The target is a response regulator receiver domain-containing protein from Flavobacteriaceae.

Target sequence: MIHMKKMKIAIVDDNIVFRKLTKIAIEHSDSKDVEVLLFENGQEAFDYIKTYIEDKEQLPKVILLDLNMPVMDGWQFLEETLPINKSHSLNLVIYIVSSSNNDEDIERAKTLSDVKGYLVKPINITQINSLIAELQ

Starting nanobody, numbered sequentially along the chain: QVQLQESGGGLVQAGGSLRLSCAASGSFSSPSSWTWYRQAPGKQREWVATMDSSGSTRYASSVEGRFTLSRDNAKNTVYLQMNSLKPEDTAVYYCNLDTPGIFYWGQGTQVTVSS

Co-folded model of the target and the binder:
């Protein structure tokens, strides 16, 4: 059996309960080859990406990104990260995860080609399984 | 995986009609909604019409009364019937399918309305 390398999924959210529950849900999903990275705000996630910008194997393939966060919010994170995603061919895939259901945020997300979806909290295991299936 | 296939675009004279289709292959989660967008050369993409999961439709004011959105659930297909076409309707039309958490996009179909 060829051993598959674990896919890294980042959760970028200032809510500790959401981060922990979502991590558990991902780890108990149908996929057994996932590693979860946790970040409390956009700045922590951006700093991580900058640190490993030349070592793509350390980078998450998927980022679950909250919009409302201190220090660097989700939109600021996208403004900083998407240009380097393109210029360095990092192939980061973004899913926004937010309590906001307002049409303006959703339409704005649709303008960003690297943003592949918008999940409204709370999220469930079925949505997580569907998201992981899209990445295979 | 879901793939969207758009069809039905083409060249038509002003006052004419076209019917665009967008067919989804694969399985996707409910509730889902279907949206058409269009983008003319040198302009920003604009919203055209949306059908939500209940089948309720909404239209941009520029197309209301002329365009009709419908669906065939058995075929996982939505249709955009475009009547009384005007040169300003010329654009690439994009189909979008919103599912819980995931956006799907078609590659677009060209509609050209000659005066």
């Amino acid at each position: 059996m060829i051993h598959m390398k674990k896919m890294k999924i980042a959760i970028v959210d200032d809510n500790i309960v959401f981060r922990k529950l979502t991590k558990i849900a991902i780890e108990h999903s149908d996929s057994k080859d996932v590693e979860v990275l946790l970040f409390e705000n956009g700045q922590e996630a951006f700093d991580y990406i900058k640190t490993y910008i030349e070592d793509k194997e350390q980078l998450p393939k998927v980022i679950l990104l909250d919009l409302n966060m201190p220090v660097m919010d989700g939109w600021q994170f996208l403004e900083e990260t998407l240009p380097i995603n393109k210029s360095h061919s990092l192939n980061l895939v973004i899913y926004i995860v937010s309590s906001s259901n307002n049409d303006e945020d959703i339409e704005r997300a649709k303008t960003l080609s690297d943003v592949k979806g918008y999940l409204v909290k709370p999220i469930n295991i079925t949505q997580i399984n569907s998201l992981i299936a899209e990445l295979q | 995986q879901v793939q969207l296939q758009e069809s039905g675009g083409g060249l038509v004279q002003a006052g004419g009609s076209l019917r665009l289709s967008c067919a989804a292959s694969g399985s996707f989660s409910s509730p889902s909604s279907w949206t058409w967008y269009r983008q003319a050369p040198g302009k920003q993409r604009e919203w055209v019409a949306t059908m939500d999961s209940s089948g309720s439709t909404r239209y941009a004011s520029s197309v209301e009364g002329r365009f009709t959105l419908s669906r065939d659930n058995a075929k996982n297909t939505v249709y955009l019937q475009m009547n009384s076409l005007k040169p300003e309707d010329t654009a690439v039309y994009y189909c979008n399918l919103d599912t819980p958490g995931i956006f799907y996009w078609g590659q677009g179909t060209q509609v050209t309305v000659s005066s």

All structures and effects on binding described here are computed, and none has been tested experimentally.

The Asn96→Gly + Phe103→Trp mutant is predicted to bind less well than the starting design and is set aside. Originally, Asn96 in the binder's CDR3 loop hydrogen-bonds to target Lys110. Binder Phe103 lies against target Ile106, Ala109, Lys110, Lys116, Gly117 and Tyr118, and pairs its backbone with that of Lys116. The mutant cannot be placed reliably on the target, and the two effects cannot be separated.

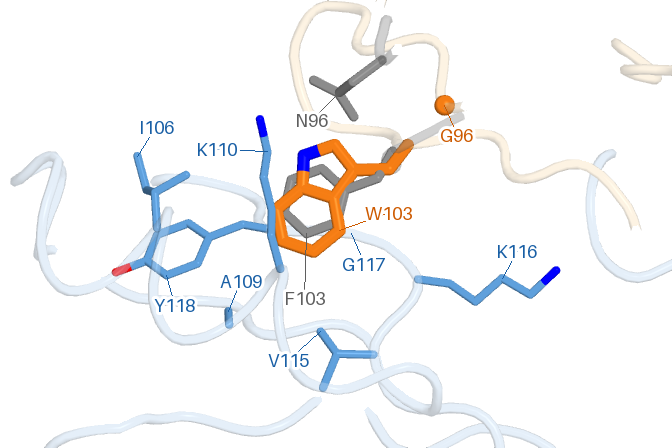
Asn96→Gly + Phe103→Trp, with old side chains in gray, new ones in orange, and target residues including Lys110, Lys116 and Tyr118 in blue. Dashes in these pictures mark polar contacts in a single prediction; only those that persist from model to model count as bonds in the text.

The Phe103→Trp mutant alone is expected to lose affinity, so the starting design stays. No dependable binding mode emerges even with Asn96 present, suggesting that this version of the loop accommodates the larger indole ring poorly.

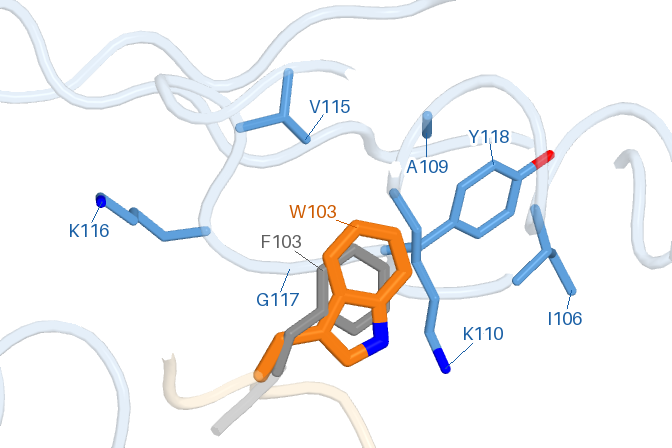
Phe103→Trp beside target Ile106, Ala109, Lys110 and Tyr118.

Once Pro100→Leu + Gly101→Leu is in the sequence, predicted affinity is higher, making this the best design so far. Binder residue 100 stays peripheral, grazing target Gln127 and now Tyr118. Leu101 keeps the backbone hydrogen bond to target Tyr118 and adds packing against Leu119 and Gln127. The extra buried surface may help, but so may relief from proline's backbone constraint.

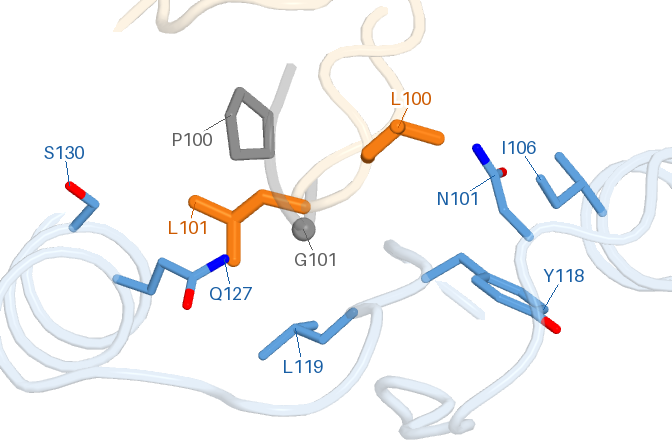
Pro100→Leu + Gly101→Leu near target Tyr118, Leu119 and Gln127.

Leu100→Trp + Tyr104→His is predicted to make the binder stick much less tightly and is not kept. Leu100 makes only glancing contacts, whereas binder Tyr104 rests against target Glu134 and hydrogen-bonds to it. The shorter histidine may miss that partner, or tryptophan may crowd the loop, but the modeled complex is too uncertain to tell.

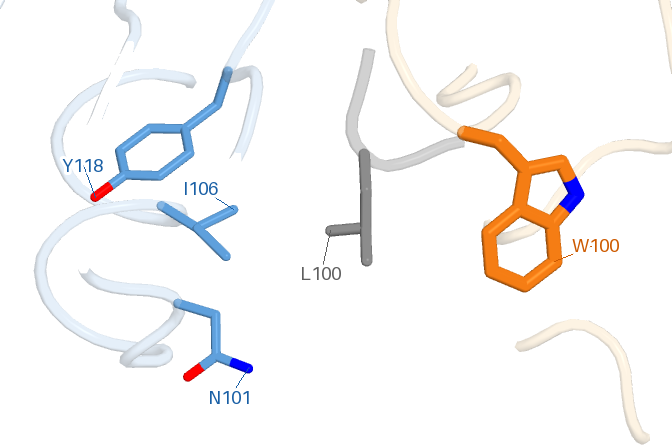
The Leu100→Trp change with target Asn101, Ile106 and Tyr118.

Per the model, Phe103→Trp probably lowers the affinity of the Leu100/Leu101 design, which remains the best so far. Phenylalanine's broad contact with the target gives way to an uncertain placement, so the two leucines apparently do not help the loop seat a larger ring.

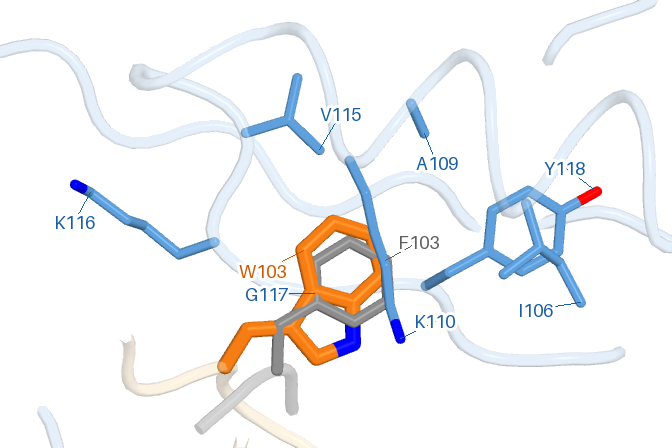
Phe103→Trp near target Lys110, Val115, Lys116 and Tyr118.

Phe103→Leu is computed to be a strongly affinity-reducing change and is dropped. The mutant has no well-defined position on the target. Leucine is hydrophobic but lacks a flat aromatic face, which the patch between target Ala109 and Tyr118 may require.

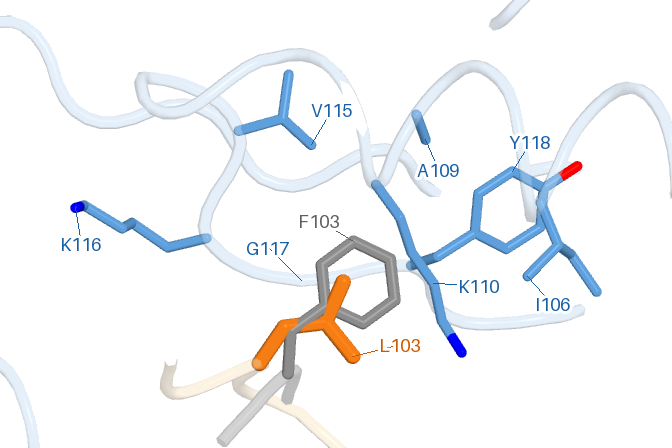
Phe103→Leu with target Ala109, Lys110, Gly117 and Tyr118.

The Phe103→Arg change seems to hurt predicted binding badly, and phenylalanine stays. No reliable complex is obtained. Arginine would put a positive charge beside target Lys110 and Lys116, where the neutral ring probably benefits from the lysines' nonpolar stems.

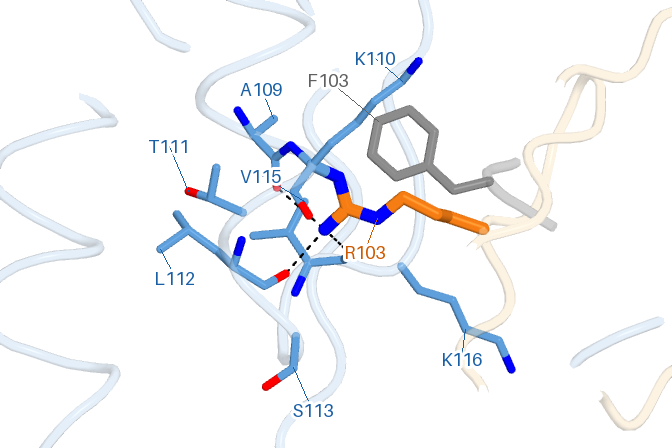
Phe103→Arg near target Ala109, Lys110, Val115 and Lys116.

The Tyr104→Asn mutant is expected to lose a great deal of affinity and is discarded. Its placement is unresolved. Asparagine can donate a hydrogen bond, but it is probably too short to reproduce tyrosine's bonding and packing with target Glu134.

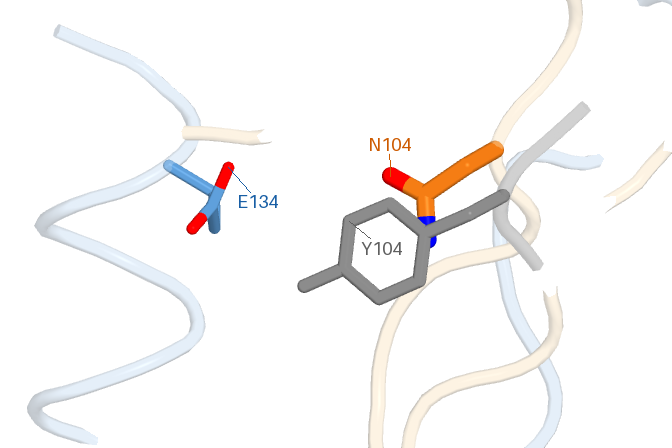
Tyr104→Asn beside target Glu134.

With Asn96→Thr + Tyr104→Phe in the sequence, modeled affinity is much lower, and neither change is retained. The original side chains hydrogen-bond to target Lys110 and Glu134, respectively. Threonine has less reach than asparagine, and phenylalanine lacks tyrosine's hydroxyl. Either loss could matter, and there is no trustworthy structure to distinguish them.

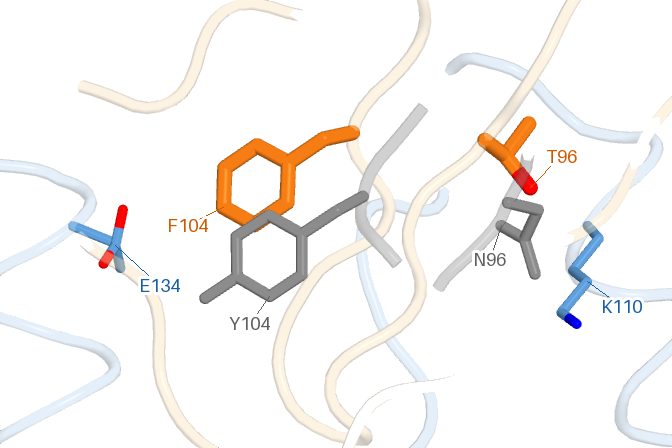
Asn96→Thr + Tyr104→Phe with target Lys110 and Glu134.

Ile102→His + Phe103→Tyr greatly loosens the binder's predicted grip, leaving the Leu100/Leu101 design in place. Before the changes, Ile102 lies against target Glu134 and Phe103 covers the patch around target Gly117. Afterward, the binding mode is unclear. Both changes add polar groups at packing positions, which could be costly if they are buried without partners.

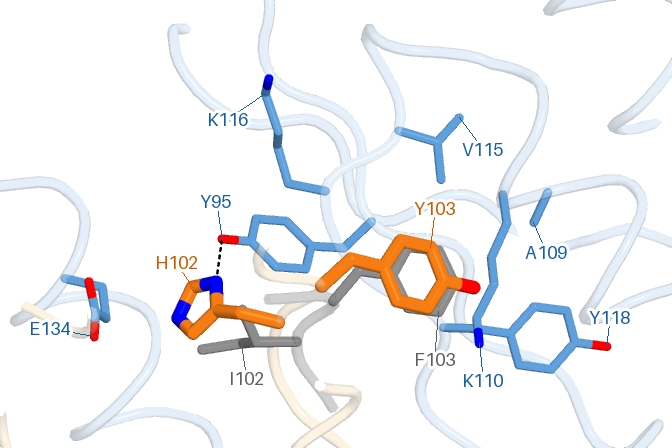
Ile102→His + Phe103→Tyr near target Tyr95, Lys110, Tyr118 and Glu134.

According to the model, Leu100→Gly boosts affinity substantially, and the mutant becomes the best design so far. Like leucine, glycine only brushes target Tyr118 and Gln127, adding a faint contact with Leu119. These local contacts do not explain the gain. Elsewhere, binder Arg58 forms a salt bridge with target Asp103, so a more flexible loop may let the nanobody settle differently.

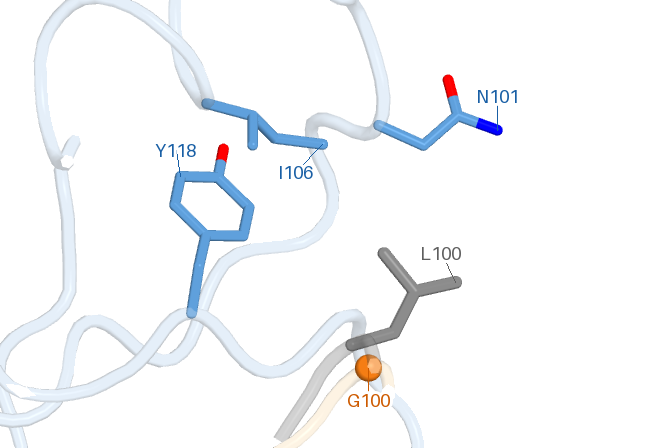
Leu100→Gly with target Asn101, Ile106 and Tyr118.

Asp98→Leu + Leu101→Phe is a strongly affinity-reducing pair in the predictions and is not carried forward. Binder Asp98, salt-bridged to target Lys110 at the start, has only marginal contact by this stage, and Leu98 packs against that lysine. Phe101 keeps leucine's contacts with target Tyr118, Leu119, Gln127, Ser130 and Leu131 and also reaches Tyr95. Binder Thr35 and Tyr37 gain interactions with target Lys110, but the Arg58 salt bridge disappears. That loss, or the removal of a negative charge near Lys110, may outweigh the added packing.

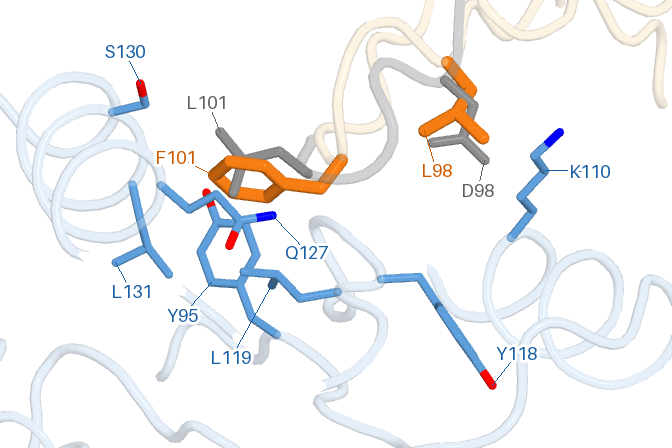
Asp98→Leu + Leu101→Phe near target Tyr95, Lys110, Leu119 and Leu131.

The Leu101→Gly + Phe103→Trp changes seem to help predicted binding, and both join Gly100 in the best design so far. Gly101 gives up leucine's packing but keeps the backbone bond to target Tyr118. Trp103 preserves the backbone bond to target Lys116 and most of phenylalanine's contacts, exchanging Ile106 for Val115. The backbone of binder Gly100 now hydrogen-bonds to target Gln127, and binder Ile102 moves from target Glu134 toward Tyr95 and Ser130. The Arg58 salt bridge is lost, as is the packing of Asn96 against target Lys110.

This mutant differs from the earlier Phe103→Trp mutant of the starting design only in having glycine instead of proline at 100. Flexibility there plausibly allows the loop to seat the indole.

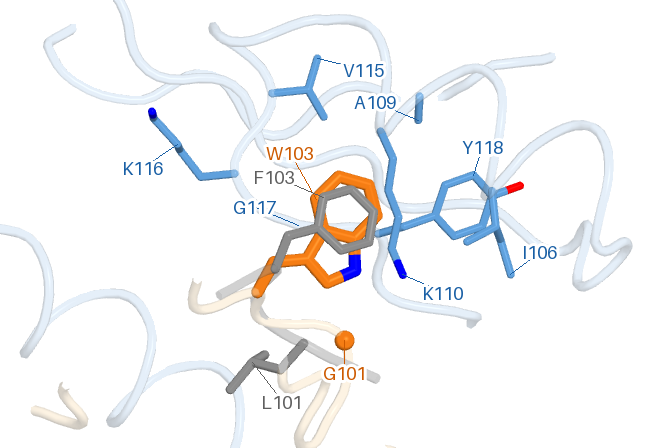
Leu101→Gly + Phe103→Trp with target Ala109, Lys110, Val115, Lys116 and Tyr118.

The Gly101→Asn + Trp103→Gln mutant is expected to lose much of its affinity and is set aside. Both original residues pair with the target backbone, and no convincing complex forms with their replacements. Glutamine removes the broad aromatic surface, while asparagine may restrict the loop near target Tyr118.

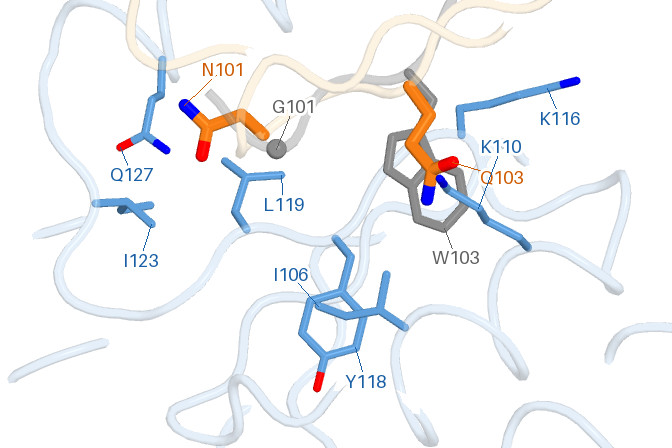
Gly101→Asn + Trp103→Gln laid onto the earlier design's pose, near target Lys110, Lys116, Tyr118 and Leu119.

Once Gly100→Asp + Gly101→Asp is introduced, computed affinity is far lower, so both glycines stay. Their backbones hydrogen-bond to target Gln127 and Tyr118, whereas the mutant's contacts cannot be assigned. Adjacent carboxylates may repel each other and would be costly to bury near target Leu119 and Leu131.

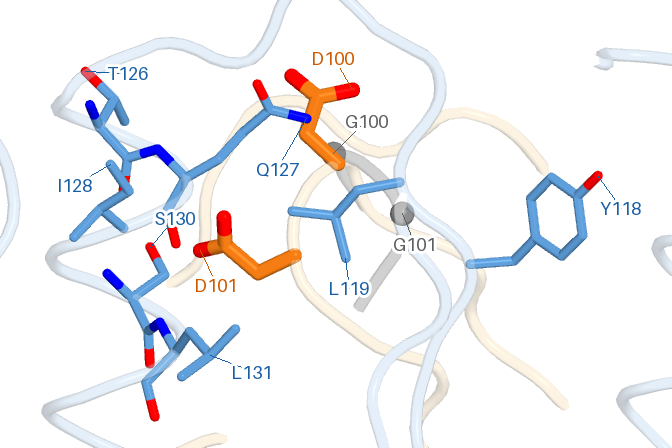
Gly100→Asp + Gly101→Asp laid onto the earlier design's pose, near target Tyr118, Leu119, Gln127 and Leu131.

Ser29→Tyr is predicted to leave the binder sticking about as tightly as before and is not adopted. Ser29, in CDR1, only skims target Thr126, and tyrosine finds no consistent partner, as might be expected at the edge of an interface.

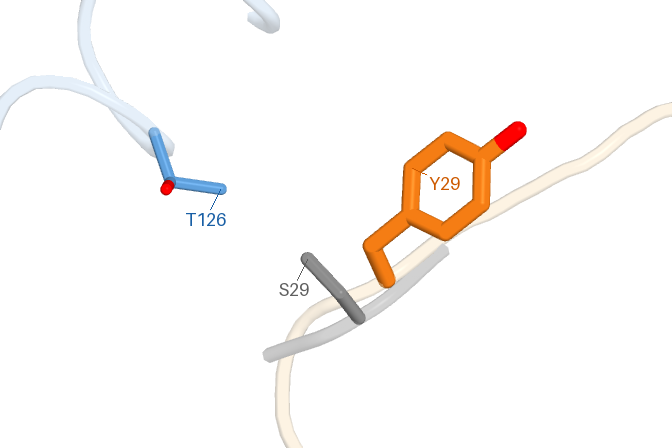
Ser29→Tyr beside target Thr126.

The best design overall carries Pro100→Gly + Phe103→Trp relative to the start, with position 101 back at glycine. It is predicted to bind far better than the starting nanobody, and its interface is modeled with confidence.

Final sequence: QVQLQESGGGLVQAGGSLRLSCAASGSFSSPSSWTWYRQAPGKQREWVATMDSSGSTRYASSVEGRFTLSRDNAKNTVYLQMNSLKPEDTAVYYCNLDTGGIWYWGQGTQVTVSS

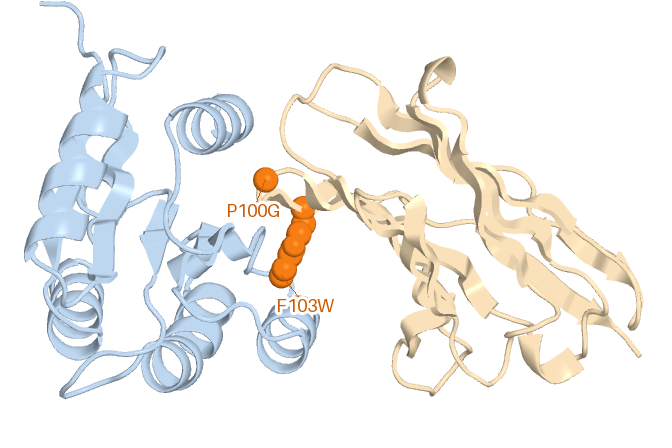
The whole final complex, with the target in pale blue, the binder in pale orange and side chains that differ from the start as orange spheres.

The predictions favor a CDR3 that pairs its backbone with the target's, through binder residue 101 to Tyr118 and residue 103 to Lys116. Glycine is preferred at binder position 100. Position 103 favors an aromatic ring against target Ala109, Lys110 and the stretch leading to Tyr118, with tryptophan succeeding only alongside glycines at both 100 and 101. Binder Ile102 supplies nonpolar packing against target Tyr95, Ser130 and Leu131, and Tyr104 offers a ring and a hydrogen bond to target Glu134.

Around this core, binder Asn96 and Tyr37 hydrogen-bond to target Lys110, Tyr37 also bonds to Glu107, and binder Trp105 rests against the lysine. Binder Arg45 and Gln1 bond to the target backbone at Lys110 and Ala133, respectively.

The predictions argue against leucine or arginine at 103 and asparagine at 104. On the less direct evidence of paired changes, they also disfavor aspartates at 100 and 101, added polarity at 102 and 103, and disturbing the hydrogen-bonding groups at 96 and 104. Extra hydrophobic contacts do not guarantee a predicted gain, and a loop able to position its backbone and aromatic anchor appears to matter more.